The target is a DUF4283 domain-containing protein from Malvaceae.

Target sequence: MEFPLASHRERAEIYHEASLCKQKTQVLLHQFHLPKGLMPLNHLNEFGYNKTTWFIWLKQEKTFKYLFKELGLTSYGVEITAFIGDRQLKKLTGVKSKEMMIWITLFDVFVDAKKGRSKIYCSDSMGLSKSYPVTTVEDEPKELK

Starting binder: QKISKETIIFLAIIYIYYKKKVSKKAEEIEEEEDEEEEDELDELKNITFNLKIILIKALIQLQ

Predicted complex (target, then binder):
């Protein structure tokens, strides 16, 4: 098995230190029209972004869980990777949501901003998705500020 | 708790039915931004997603 992180570090923007990683992650999400609350991660020790491949990675020392109102309990692992695009994260790794007491890996995330009825779609690796109001991820965590 | 193989087969049939219903509805929707039909498709997708989770739980309990 290849370790795609190693090949994506070449010519990538790589940041360290928790507050800088948080800042850069939020800037990138905004740039790609993704909600800031999608990655409520305040203790990252590394954030990387490759502009050529659109590959991103986020690293932290321990798994972090956050309770979203409608999406529910969501787990962010020690390493999170994805390909970022306009309003989407593809081939996401390291993020799971709890559905009916079962952890389901989130593989794709897409935000549809049609006509004031914004929805976020969370898909498994087979393409089966569930939609939620985008407001479930637009609020910033209160514990930070 | 144990769940019978017949129950799992039944759940799988219902799940497959809804998957096909989602695909058919998606093919029927025109590009012209029919929000009501898109909301119907989203509801079908959500039902199908939940059925998959129920089927996964049943398969775990079969063991």
């Amino acid at each position: 098995m290849e370790f795609p992180l190693a090949s994506h570090r070449e010519r990538a923007e790589i940041y360290h230190e928790a507050s800088l990683c948080k800042q850069k992650t939020q800037v990138l999400l905004h740039q790609f029209h993704l909600p800031k609350g999608l990655m409520p991660l305040n203790h990252l020790n590394e954030f990387g972004y490759n502009k050529t491949t659109w590959f991103i990675w986020l690293k932290q020392e321990k798994t972090f869980k956050y309770l979203f109102k409608e999406l529910g309990l969501t787990s962010y692992g020690v390493e999170i990777t994805a390909f970022i695009g306009d309003r989407q994260l593809k081939k996401l790794t390291g993020v799971k949501s709890k559905e009916m007491m079962i952890w389901i890996t989130l593989f794709d995330v897409f935000v549809d901003a049609k006509k004031g009825r914004s929805k976020i779609y969370c898909s498994d690796s087979m393409g089966l998705s569930k939609s939620y109001p985008v407001t479930t991820v637009e609020d910033e965590p209160k514990e930070l500020k | 708790q144990k769940i019978s193989k017949e129950t799992i087969i039944f759940l799988a049939i219902i799940y497959i039915y809804y998957k096909k219903k989602v695909s058919k509805k998606a093919e029927e929707i025109e590009e012209e931004e029919d929000e009501e039909e898109e909301d119907e498709l989203d509801e079908l997708k959500n039902i199908t997603f939940n059925l998959k989770i129920i089927l996964i739980k049943a398969l775990i309990q079969l063991q």

All structures and outcomes described here are a model's predictions, plausible but untested by experiment.

## Round 1: positions 50, 52 and 56

The first mutations are N50->Q, K52->R and I56->W, all in the binder's second helix. N50 rests against target M100 and hydrogen-bonds to K130, K52 forms a salt bridge with target D124 and lies against L128, and I56 grazes target I102.

The modelled interaction gets much weaker, so the starting design remains the incumbent, the best so far. The variant has no reliable placement on the target. Each new side chain is larger, so crowding is a possible cause.

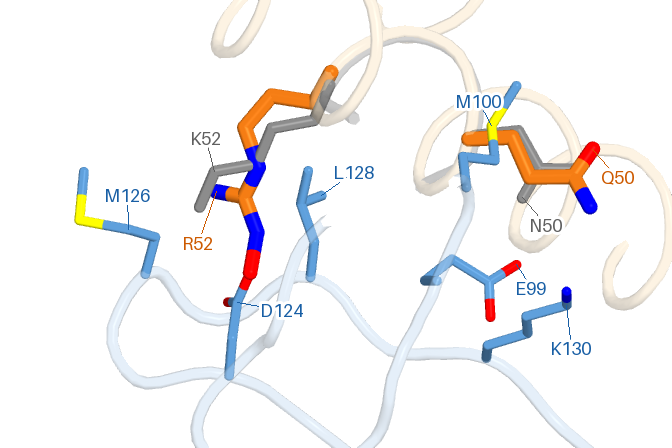
Binder K52->R and N50->Q near target M100, D124, L128 and K130, with old side chains gray, new ones orange and target residues blue. Throughout, dashed lines are the polar contacts of just the one model drawn; the text follows the consensus of the predictions, so the two can differ.

## Round 2: positions 35, 39 and 46

Next come E35->P, D39->Y and N46->T. Binder E35 brushes target K115 and R117, D39 makes salt bridges to target R117 and K119, and N46 touches target K130 while hydrogen-bonding to the S131 backbone.

This variant underperforms badly in silico, leaving no trustworthy contacts to inspect. Proline may distort helix 2, or threonine may fall short of the backbone that asparagine reaches.

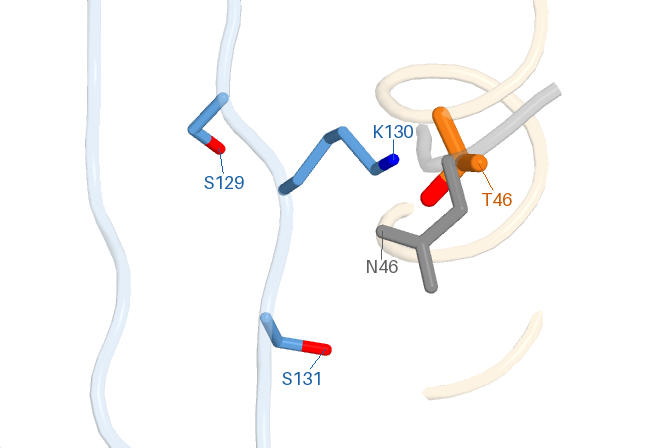
Binder N46->T beside target S129, K130 and S131.

## Round 3: positions 33 and 49

E33->Q changes a loop residue touching target K114. F49->Y adds a hydroxyl to a helix 2 ring lying across target E99, L128, S129 and K130.

Predicted binding is essentially unchanged, and neither mutation is kept. Q33 makes no lasting contact, while Y49 retains the same neighbors, suggesting that this surface accepts either ring.

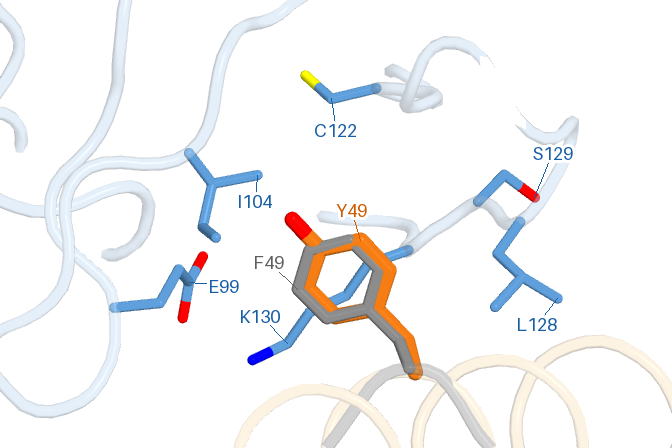
Binder F49->Y among target E99, L128, S129 and K130.

## Round 4: positions 39 and 42

D39->N and D42->N neutralize two acids on helix 2. D39 pairs with target R117 and K119. D42 also pairs with K119, and both touches and hydrogen-bonds to target Y121.

The combination is predicted to weaken binding greatly, and no convincing complex forms. Asparagine is about the size of aspartate, so lost charge is the likely cause, though either position could be responsible.

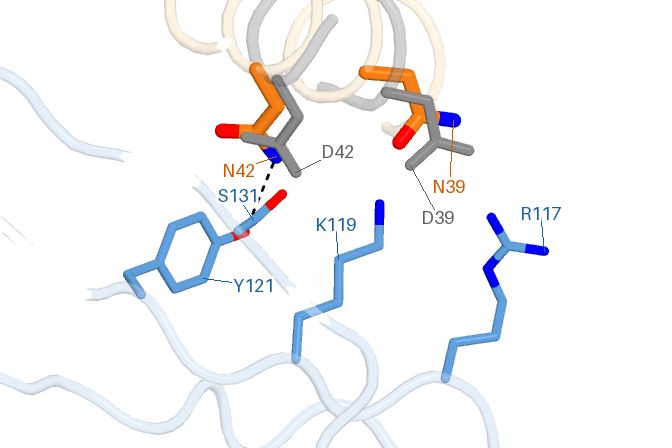
Binder D39->N and D42->N near target R117, K119 and Y121.

## Round 5: positions 19, 30, 35 and 57

This round combines K19->F, E30->R, E35->D and K57->R. K19 and E30, in helix 1, have no stable target partners. E35 skims target K115 and R117, while K57 hydrogen-bonds to the target's M100 backbone and touches I102.

The variant outperforms the incumbent in silico, and all four mutations carry forward. D35 forms a salt bridge with target R117, and R57 lies against target M100 and I102, while F19 and R30 remain unengaged. Binder N46 adds a hydrogen bond to target S131, and binder I53 reaches I102. Helix 2 may be better seated, but no single mutation can take the credit.

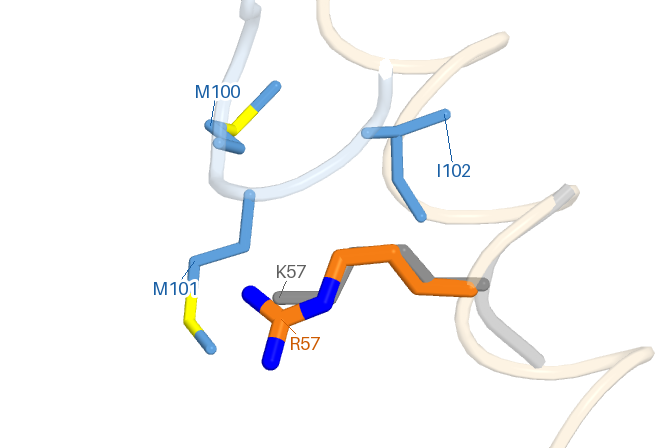
Binder K57->R beside target M100, M101 and I102.

## Round 6: positions 42, 45 and 49

The mutations are D42->N, K45->Q and F49->R. D42 engages target K119 and Y121, K45 only just reaches target S129, and F49 covers target E99 and the L128 to K130 strand.

The modelled interaction gets weaker, with no dependable bound arrangement. Neutralizing D42 could contribute, as could putting a charge against the target's hydrophobic L128.

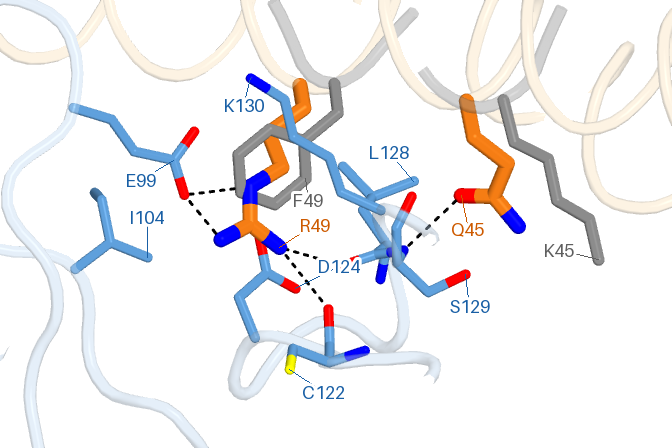
Binder F49->R and K45->Q near target E99, L128, S129 and K130.

## Round 7: positions 29 and 52

I29->A shortens a helix 1 residue with no persistent target contact. K52->I replaces the lysine that pairs with target D124 and leans on L128.

Together they are predicted to weaken binding sharply, and the binder's placement becomes uncertain. The lost salt bridge is a tempting explanation, but I29 may support the binder's own fold, and this pair cannot separate the two effects.

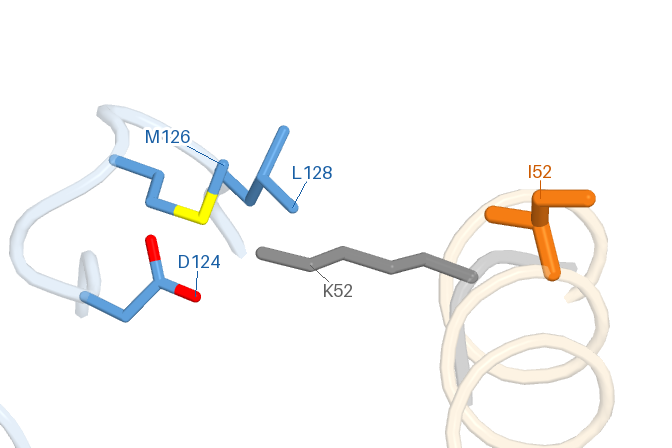
Binder K52->I beside target D124, M126 and L128.

## Round 8: positions 38, 53 and 60

Helix 2 receives E38->R, I53->L and I60->M. E38 pairs with target K114, I53 nestles among target E99, M100, I102 and I104, and I60 grazes I102.

The variant performs about like the incumbent in silico and is set aside. R38 finds a salt bridge to target D112 and a hydrogen bond to Y121, L53 keeps the same neighbors, and M60 has no stable partner. Binder I56 and R57 gain contacts, while F49 loses target E99. These exchanges may roughly cancel.

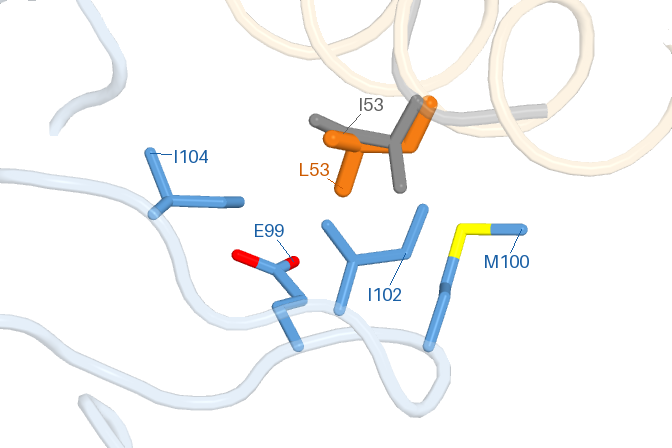
Binder I53->L among target E99, M100, I102 and I104.

## Round 9: positions 39 and 45

D39->E lengthens the acid that pairs with target R117 and K119, and K45->D reverses a charge in light contact with target S129.

The design underperforms in silico and has no well-defined position on the target. The longer acid may fit less well, or D45 may be repelled by the binder's many nearby acids.

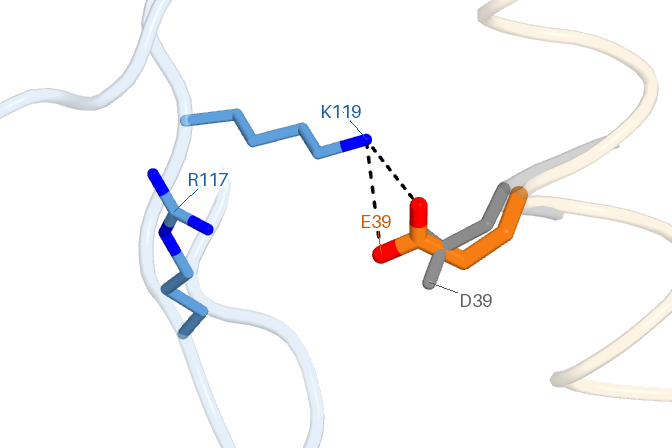
Binder D39->E beside target R117 and K119.

## Round 10: positions 49 and 60

F49->H changes the ring spanning target E99 and L128 to K130, while I60->V trims a residue at the edge of target I102.

The modelled interaction becomes far weaker, without a credible complex. Because position 60 tolerates a change in round 8, suspicion falls on histidine, which is smaller and more polar than phenylalanine.

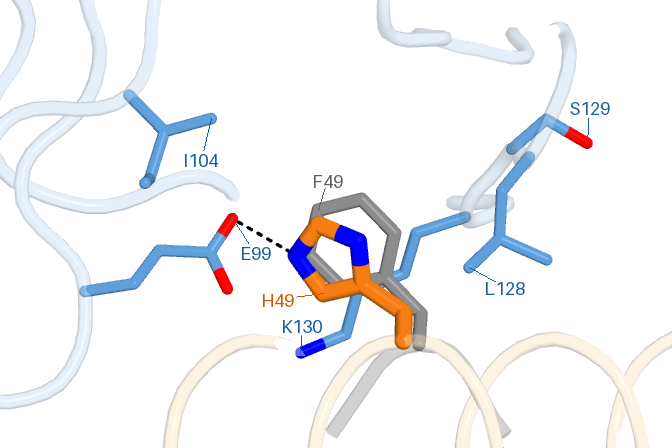
Binder F49->H near target E99, I104, L128 and K130.

## Round 11: positions 48 and 49

T48->G and F49->I alter two neighbors that both touch target L128, with F49 also reaching target E99, S129 and K130.

Binding is predicted to weaken greatly, and new contacts cannot be assigned. Glycine tends to loosen helices, and branched isoleucine probably cannot reproduce a flat ring's coverage of the strand.

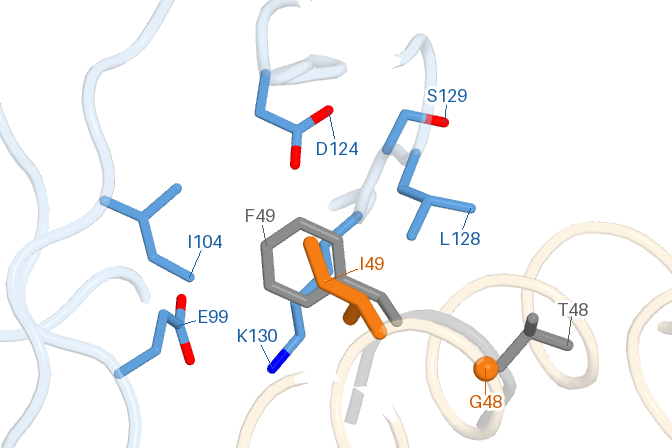
Binder F49->I and T48->G near target E99, L128, S129 and K130.

## Round 12: positions 38, 50 and 52

Here the mutations are E38->L, N50->D and K52->I. E38 pairs with target K114, N50 contacts target M100 and K130, and K52 contacts target D124 and L128.

The modelled interaction holds about level, so the incumbent stays. L38 rests on target R117, and I52 keeps L128. D50 gains a salt bridge to target K130 but sits near the like-charged E99, while binder D42 picks up target R117. New salt bridges may offset lost ones. K52->I is tolerated here, which makes I29->A more suspect in round 7.

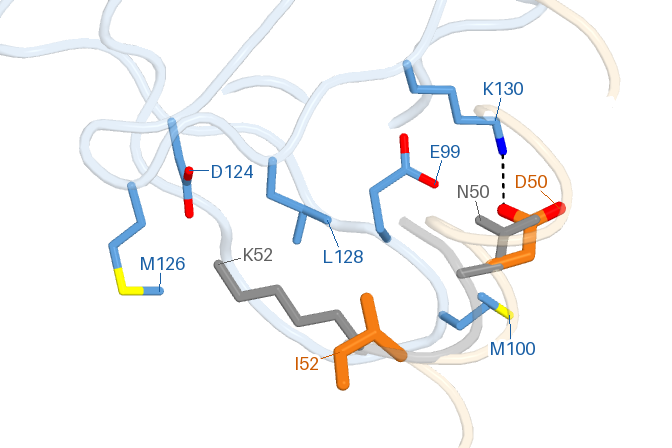
Binder N50->D and K52->I near target E99, D124, L128 and K130.

## Round 13: positions 42 and 49

D42->Y puts a ring where an acid engages target K119 and Y121. F49->A removes the ring lying over target E99 and L128 to K130.

The variant underperforms by a wide margin in silico, with no reliable docking. Alanine probably leaves the strand uncovered, and the new tyrosine may crowd target Y121.

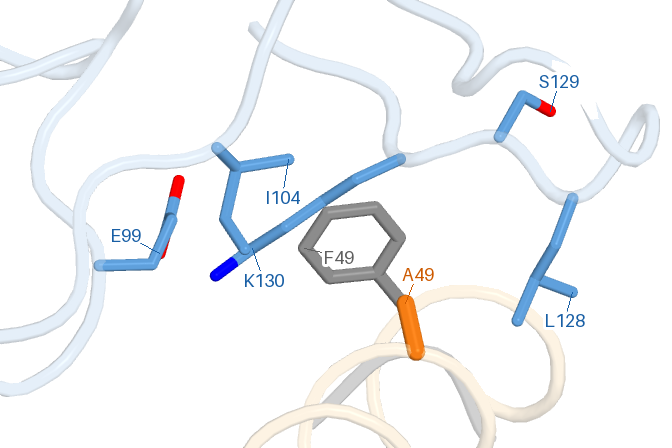
Binder F49->A, laid onto the incumbent's pose, near target E99, L128, S129 and K130.

## Round 14: positions 15, 54 and 57

This round brings Y15->R, I54->L and R57->Y. Y15, in helix 1, brushes target L128, I54 touches target M100, and R57 lies along target M100 and I102.

The set is predicted to weaken binding, and the bound geometry is unresolved. Contacts do not reveal the cause, although a rigid ring may follow the target's M100 loop less easily than flexible arginine or lysine.

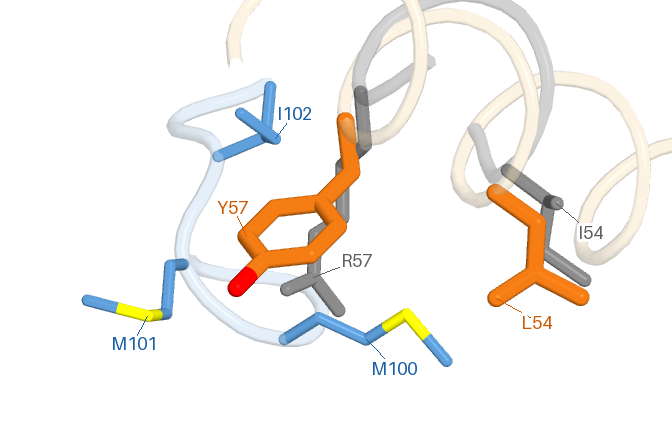
Binder R57->Y and I54->L beside target M100, M101 and I102.

## Round 15: positions 50 and 53

N50->D returns, now with I53->M. N50 contacts target M100 and K130, and I53 sits among target E99, M100, I102 and I104.

Predicted binding hardly moves, and the incumbent is retained. D50 again pairs with target K130 close to E99. M53 loses target I102, which binder I56 now touches. With round 8, this suggests that position 53 accepts several hydrophobic shapes.

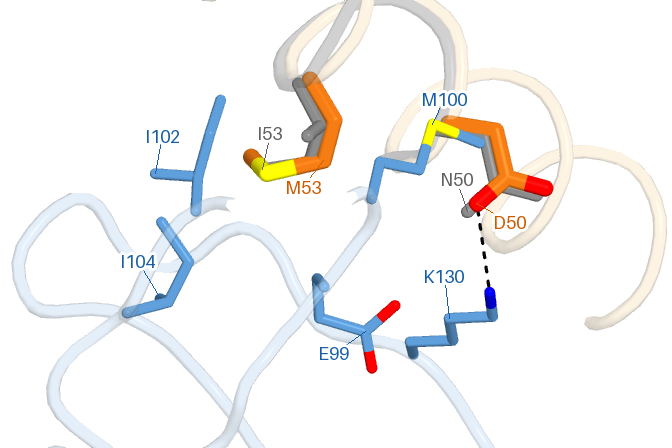
Binder I53->M and N50->D among target E99, M100, I102, I104 and K130.

## Round 16: positions 33, 38 and 50

E33->G joins E38->L and N50->D. Loop residue E33 has no lasting contact in the incumbent, E38 pairs with target K114, and N50 touches target M100 and hydrogen-bonds to K130.

The modelled interaction gets stronger, making this the new incumbent. G33 grazes target K114, L38 lies against target R117, and D50 pairs with target K130 despite nearby E99. Binder D42 adds a salt bridge to R117. Round 12 shows much the same contacts without a gain, so they are an incomplete explanation. Glycine may let the loop settle more comfortably.

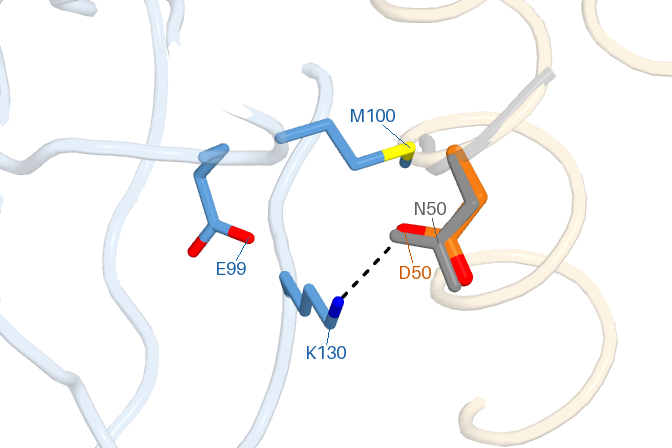
Binder N50->D beside target E99, M100 and K130.

## Round 17: positions 48 and 52

T48->V and K52->I make helix 2 more hydrophobic. T48 touches target L128, and K52 forms a salt bridge with target D124.

The pair outperforms the incumbent in silico and is carried forward. V48 has no regular target contact, while I52 gives up the salt bridge and rests on target L128. In helix 1, F19 now meets target S129, and R30 pairs with target D112, though near the positive R117. A more hydrophobic surface around L128 may help both helices settle.

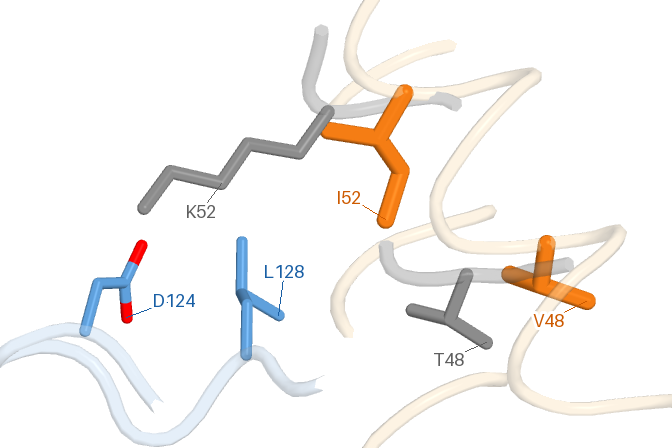
Binder K52->I and T48->V near target D124 and L128.

## Round 18: positions 30 and 50

R30->P and D50->F replace two charged residues. R30 touches target F110, pairs with D112 and hydrogen-bonds to Y121, close to R117. D50 touches target M100 and pairs with K130, close to E99.

The modelled interaction gets far weaker, with no clear binding arrangement. Proline removes arginine's contacts and may disrupt helix 1, while phenylalanine may be too bulky for position 50.

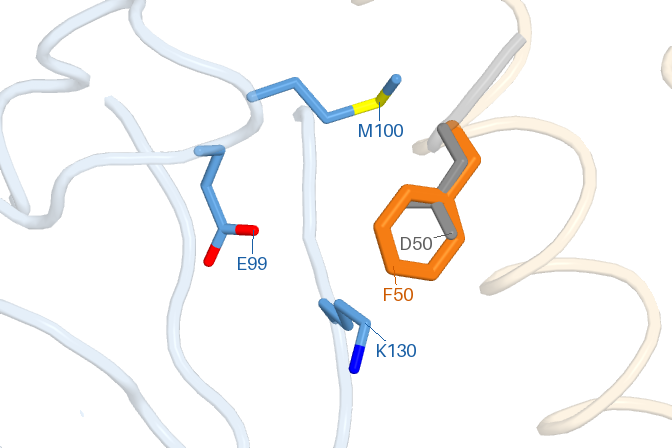
Binder D50->F beside target E99, M100 and K130.

## Round 19: positions 16 and 39

I16->Y enlarges a helix 1 residue touching target L128. D39->K reverses the charge that pairs with target R117 and K119.

The combination is predicted to strengthen binding, and both mutations are kept. Y16 retains L128 and adds a hydrogen bond to the target's M126 backbone. K39 has no stable partner, and binder D42 loses its salt bridges too. Meanwhile, target R117 gains a salt bridge with binder D35 and a backbone hydrogen bond with binder R30. These gains may outweigh the losses, so an acid at 39 appears dispensable here, though lysine itself is not shown to help.

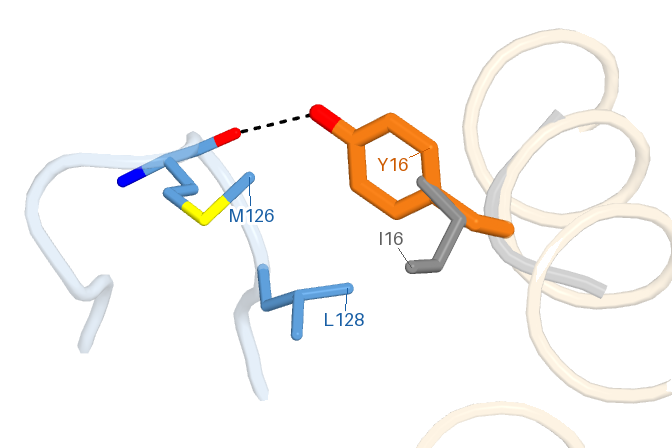
Binder I16->Y beside target M126 and L128.

## What the predictions favor

The round 19 design is the best overall and far outperforms the start in silico. It carries I16->Y, K19->F, E30->R, E33->G, E35->D, E38->L, D39->K, T48->V, N50->D, K52->I and K57->R.

Final binder: QKISKETIIFLAIIYYYYFKKVSKKAEEIREEGDDEELKELDELKNIVFDLIIILIRALIQLQ

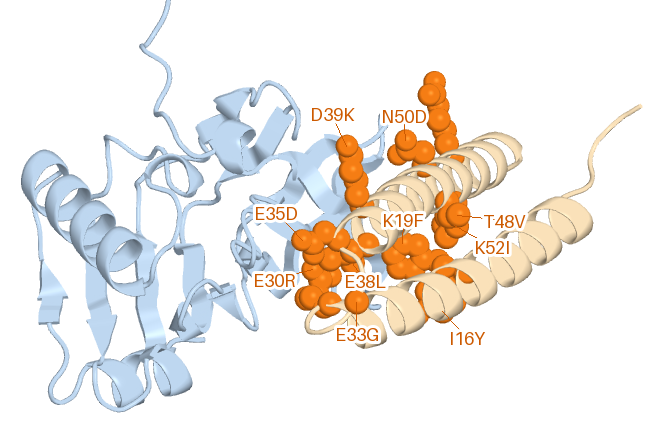
The final complex, with the target pale blue, the binder pale orange and side chains that differ from the start as orange spheres.

The predictions favor hydrophobic cover for the target's L128 to K130 strand, with phenylalanine or tyrosine at binder position 49, supported by Y16, F19 and I52. The neighboring target patch of M100, I102 and I104 suits isoleucine, leucine or methionine at 53, flanked by binder I54 and a long, flexible residue such as arginine at 57.

Polar contacts border these patches. The favored binder offers asparagine at 46 to target S131, aspartate or asparagine at 50 to K130, aspartate at 42 to Y121, aspartate at 35 and leucine at 38 to R117, and arginine at 30 to D112 and Y121. The starting salt bridges from positions 38, 39 and 52 can be traded for other contacts.

The predictions disfavor designs with alanine, isoleucine, histidine or arginine at 49, larger residues at 50, a replacement for D42, or proline or glycine introduced into the helices. Since every round changes several residues, these preferences are inferences from combinations.